The target was a stress-response A/B barrel domain-containing protein.

Target sequence: MIRHIVLFTAREKQHRQTILEGLSLLKNIPDCLHLEIGVNTRHDPVSEITPDFVVYGEFESDEQLAAFKLHDLYQRSIDIVRPLRDKRIAADFDSPTDPTDIALEEH

Starting nanobody sequence, numbered sequentially along the chain: EVKLVESGGGLVQPGGSLRLSCAASGFTFSKAFLAWYRQTPGKQRDLVADILPSGYTTYGDSVKGRFTISRDNTKNTVYLQMNSLKPEDTAVYYCTAVYPPPGNPNRAGQSWGQGTQVTVSS

All complexes were modelled, so structures and binding outcomes alike are predictions, not measurements.

## Candidate 1: F33Y

The replacement F33Y, in the binder's CDR1, improved predicted binding. Both rings rested against target L25, so tyrosine preserved the hydrophobic contact while adding a hydroxyl. Binder Y37 lost its hydrogen bond to target D72, and no new contact in this model explained the gain. F33Y was carried forward.

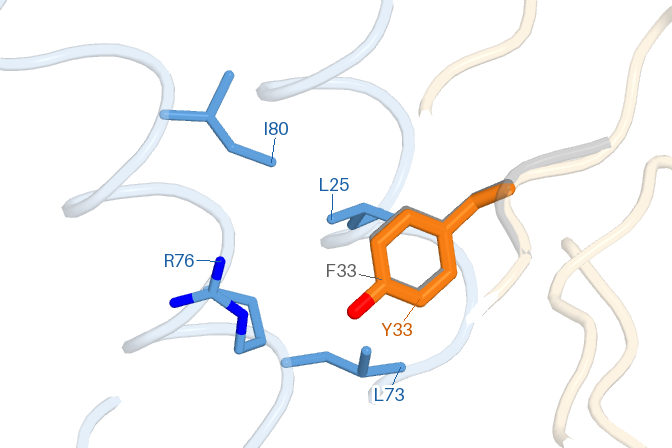
F33Y is shown with the old side chain in gray, the new one in orange, and target L25, L73, R76 and I80 in blue. Throughout, dashed lines are the polar contacts of just the one model drawn; a bond that most other predictions lack is treated as absent in the text.

## Candidate 2: T58K

With T58K in CDR2, the nanobody was predicted to bind more weakly than the best design so far. Threonine had grazed target R76 and I80, whereas lysine only brushed target D79 and P83. A positive charge near that arginine may have been unfavorable. Although the bond from binder Y37 to target D72 returned, T58 stayed.

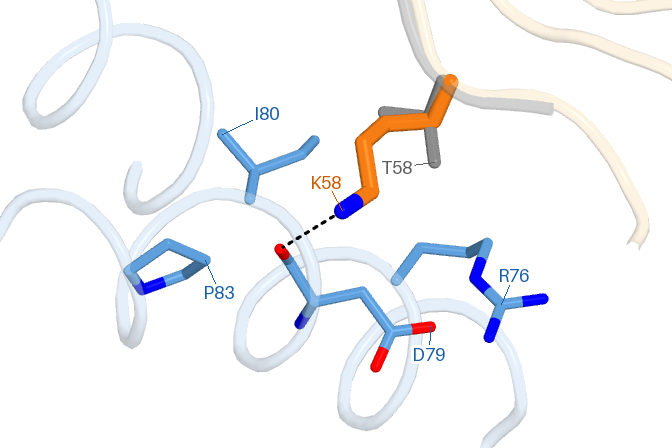
T58K is shown beside target R76, D79, I80 and P83.

## Candidate 3: S54T

The modelled interface improved with S54T in CDR2. Serine had hydrogen-bonded to target E21 through both its backbone and its side chain. Threonine kept those bonds, added one to target T18, and packed against target Q17 and E21. Its extra methyl group probably gave a closer fit to this helix without sacrificing the hydroxyl. S54T was kept.

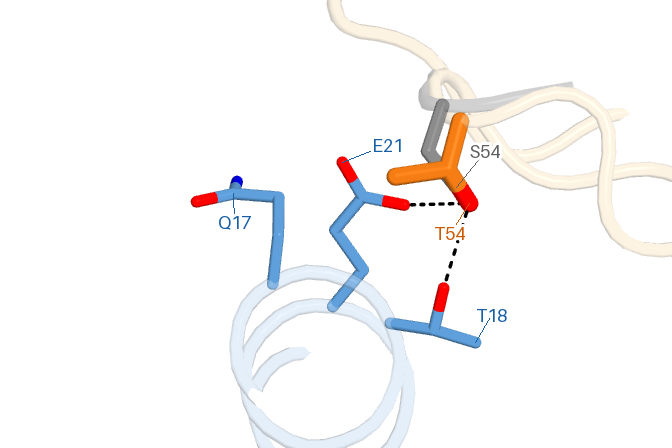
S54T appears with target Q17, T18 and E21.

## Candidate 4: V98H

V98H, in CDR3, greatly reduced predicted binding and was dropped. Valine had sat against target L25 and L73. Histidine still reached both and added a hydrogen bond to target N28, but the backbone bond between binder A108 and target K27 disappeared. The larger, more polar ring probably suited the two leucines poorly and disturbed the nearby loop.

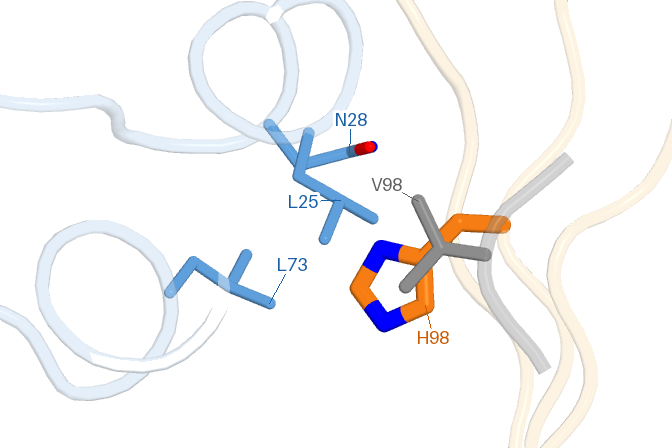
V98H is drawn with target L25, N28 and L73.

## Candidate 5: L52N

Predicted binding fell sharply with L52N in CDR2. Leucine had lain against target E21 and I80, while the variant could not be placed reliably on the target, leaving its contacts unknown. A polar amide was presumably a poor substitute for covering the isoleucine and the carbon stem of the glutamate. L52 was retained.

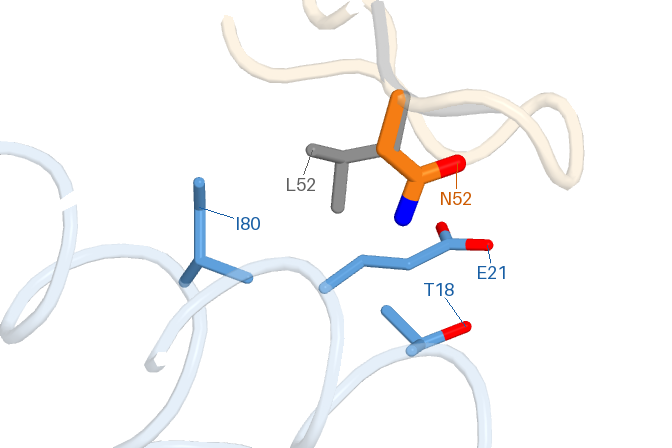
L52N is overlaid on the earlier design's pose, with target T18, E21 and I80.

## Candidate 6: G109L

The candidate carrying G109L in CDR3 was predicted to bind more tightly and became the best design so far. Like glycine, leucine made only marginal contact with target N28, though binder Y37 regained its hydrogen bond to target D72. That bond had also returned in two poorer candidates, so it was an incomplete explanation. Leucine may have helped by restricting the loop's flexibility.

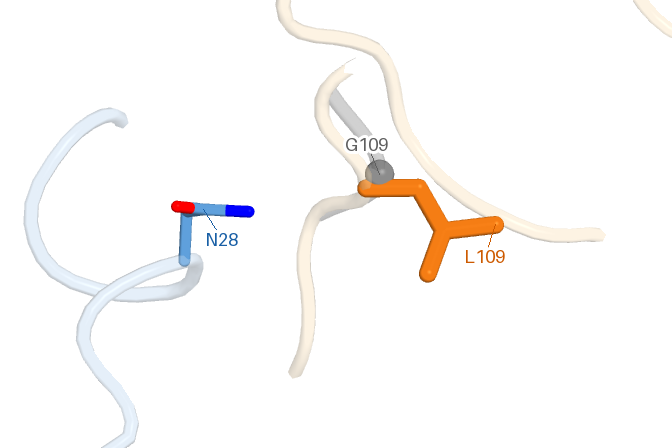
G109L is shown near target N28.

## Candidate 7: Y33T

The modelled interface deteriorated severely with Y33T in CDR1, so tyrosine stayed. Threonine still met target L25, but binder V98 lost its packing against target L73, and binder A108 lost its backbone bond to target K27. These losses suggested that the ring filled space in a way that helped seat CDR3.

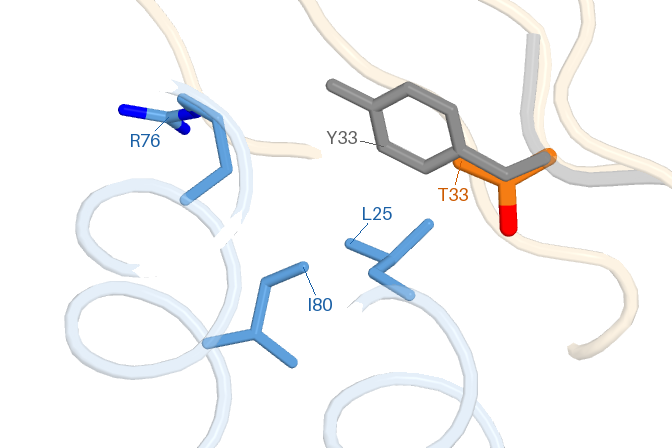
Y33T appears alongside target L25, R76 and I80.

## Candidate 8: Y33S

Y33S, at the same position, left predicted binding much reduced and was discarded. Serine scarcely reached target L25, and binder V98 again came away from target L73. Target R76 gained a hydrogen bond from binder Y37 but lost one that binder T58 had formed by this stage. A small polar side chain apparently could not supply the ring's packing surface.

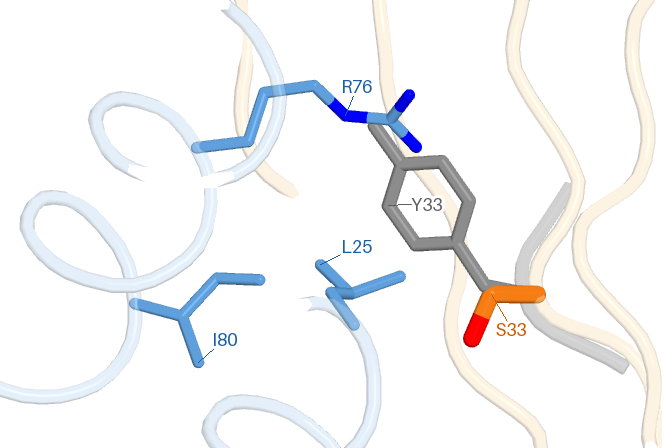
Y33S is drawn with target L25, R76 and I80.

## Candidate 9: P53R

With P53R in CDR2, the nanobody was predicted to bind far more weakly. Arginine kept proline's packing against target E21 and added a salt bridge to it. However, binder L52 and T54 both stopped packing against that glutamate, and T54 also lost a hydrogen bond to it. Proline probably held the turn in a shape worth more than the new charge pair, and it was retained.

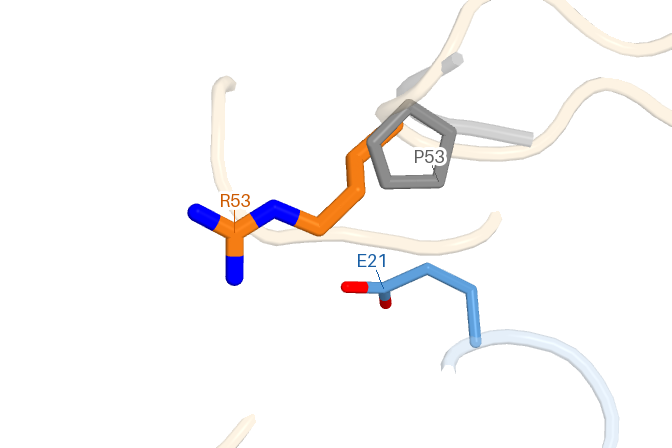
P53R is shown next to target E21.

## Candidate 10: Y56F

Predicted binding was essentially unchanged by Y56F in CDR2. Phenylalanine covered target T18, I80 and L84 as tyrosine had, suggesting that this largely hydrophobic patch had little use for the hydroxyl. The bond from binder T58 to target R76 vanished without evident cost. The best design so far kept Y56.

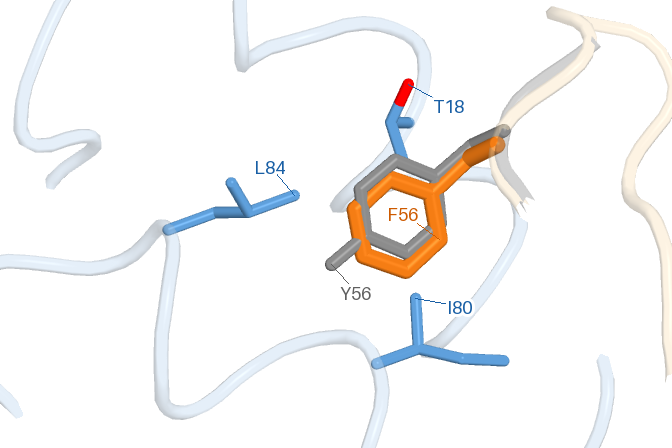
Y56F appears with target T18, I80 and L84.

## Candidate 11: D50T

D50T, also in CDR2, made little difference to predicted binding and was not adopted. Aspartate had formed a salt bridge with target R76, whereas threonine had no lasting target contact, and binder T58 also lost its bond to that arginine. These polar interactions may have contributed little beyond repaying the cost of displacing water.

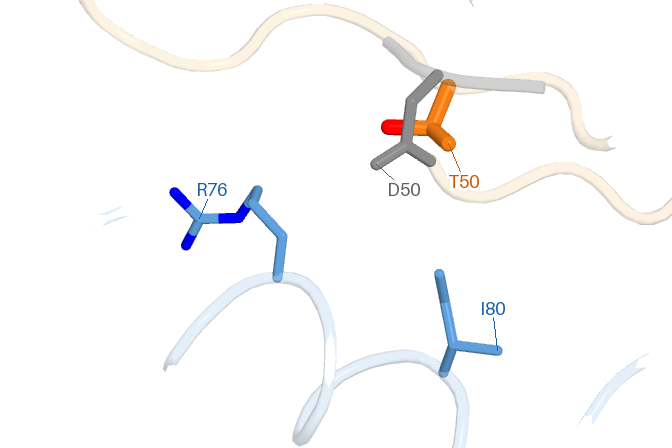
D50T is drawn beside target R76 and I80.

## Candidate 12: Y33E

A large drop in predicted binding followed Y33E in CDR1. Tyrosine had packed against target L25, but the glutamate variant gave no dependable arrangement of the complex from which to read contacts. Removing the ring and putting a charge beside a leucine was a plausible cause. Y33 remained.

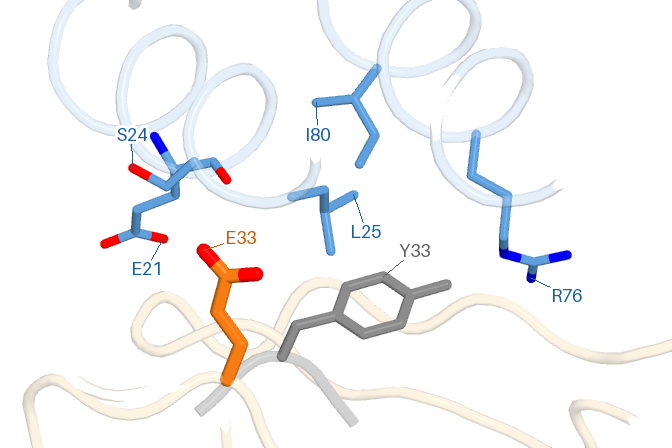
Y33E is shown with target E21, S24, L25, R76 and I80.

## Candidate 13: P101N

P101N, in CDR3, improved the modelled interface and was carried forward. Neither proline nor asparagine touched the target consistently, so direct contacts did not explain the result. Releasing proline's backbone constraint may have let the loop settle more favorably.

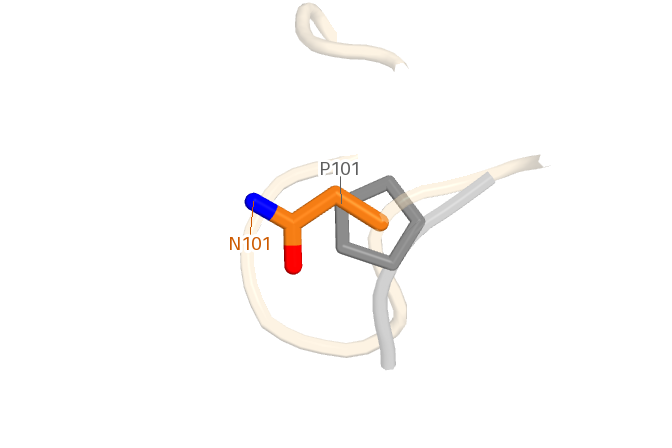
P101N is shown with no target residue close enough to be drawn.

## Candidate 14: R107K

With R107K in CDR3, predicted binding stayed about level with that of the best design so far. Arginine had hydrogen-bonded to the backbone of target K27, N28 and I29, while lysine merely skimmed target K27. Those bonds therefore seemed dispensable, at least with the positive charge preserved. R107 was left in place.

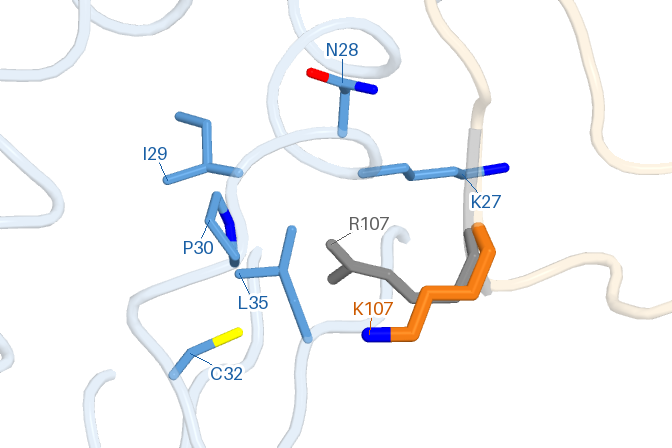
R107K appears with target K27, N28, I29, P30, C32 and L35.

## Candidate 15: Y33I

Y33I in CDR1 reduced predicted binding and was set aside. In the best design so far, tyrosine both packed against target L25 and hydrogen-bonded to target R76; isoleucine kept only the packing. Binder Y37 gained contacts with target R76, but binder T58 lost its bond there, and binder R107 lost its bond to target N28.

As with threonine and serine, binder V98 also parted from target L73. The penalty was milder this time, suggesting that hydrophobic bulk could partly stand in for the aromatic ring.

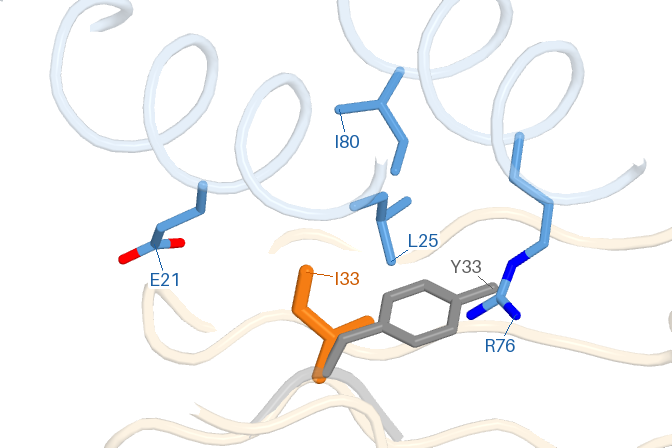
Y33I is drawn with target E21, L25, R76 and I80.

## Candidate 16: Q110R

Q110R in CDR3 brought no appreciable change in predicted binding. Glutamine had made glancing contact with target N28 and L73, whereas arginine packed against that leucine and formed a salt bridge with target D72. The loss of hydrogen bonds from binder Y33 to target R76 and from binder R107 to target N28 may have offset these gains. Q110 stayed.

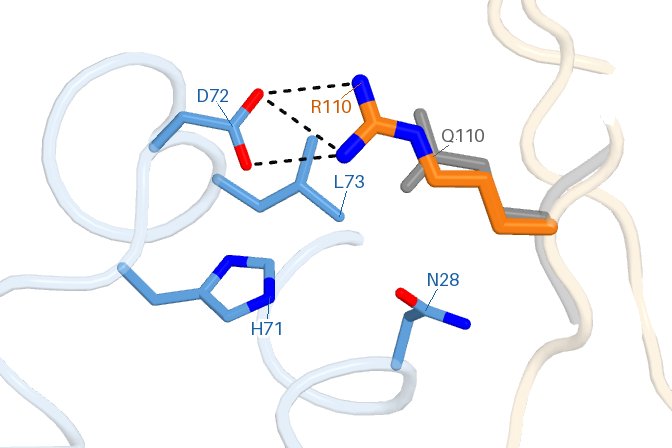
Q110R is shown beside target N28, H71, D72 and L73.

## The final design and what the predictions favor

Candidate 13 was the best overall, combining F33Y, S54T, G109L and P101N. Its interface was modelled with confidence, and its predicted binding was greatly improved over the start.

Final sequence: EVKLVESGGGLVQPGGSLRLSCAASGFTFSKAYLAWYRQTPGKQRDLVADILPTGYTTYGDSVKGRFTISRDNTKNTVYLQMNSLKPEDTAVYYCTAVYPNPGNPNRALQSWGQGTQVTVSS

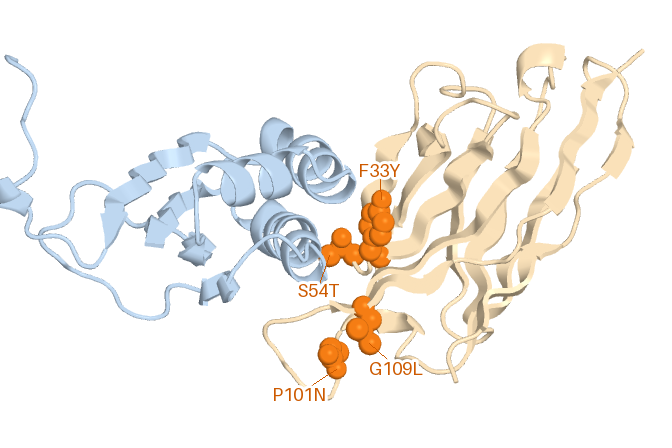
The whole final complex is shown with the target in pale blue, the binder in pale orange, and the side chains that differ from the start as orange spheres.

The predictions favor a binder that covers the hydrophobic side chains on the target's helices. That means an aromatic residue at binder position 33, preferably tyrosine, against target L25, and a compact nonpolar residue such as binder V98 against target L25 and L73. Around target I80, they favor leucine at binder position 52 and accept either tyrosine or phenylalanine at 56. At target E21, the preferred arrangement is binder P53 followed by T54, which offers both packing and hydrogen bonds.

In CDR3, the models favor asparagine at 101 and leucine at 109, possibly through loop shape, and keeping the backbone bond from binder A108 to target K27 appears prudent. They disfavor small or acidic residues at binder position 33, asparagine at 52, arginine at 53, lysine at 58 and histidine at 98. Salt bridges were a poor guide: removing one cost little, and neither added one improved predicted binding. Any new polar contact is best weighed against the packing and bonds lost around it.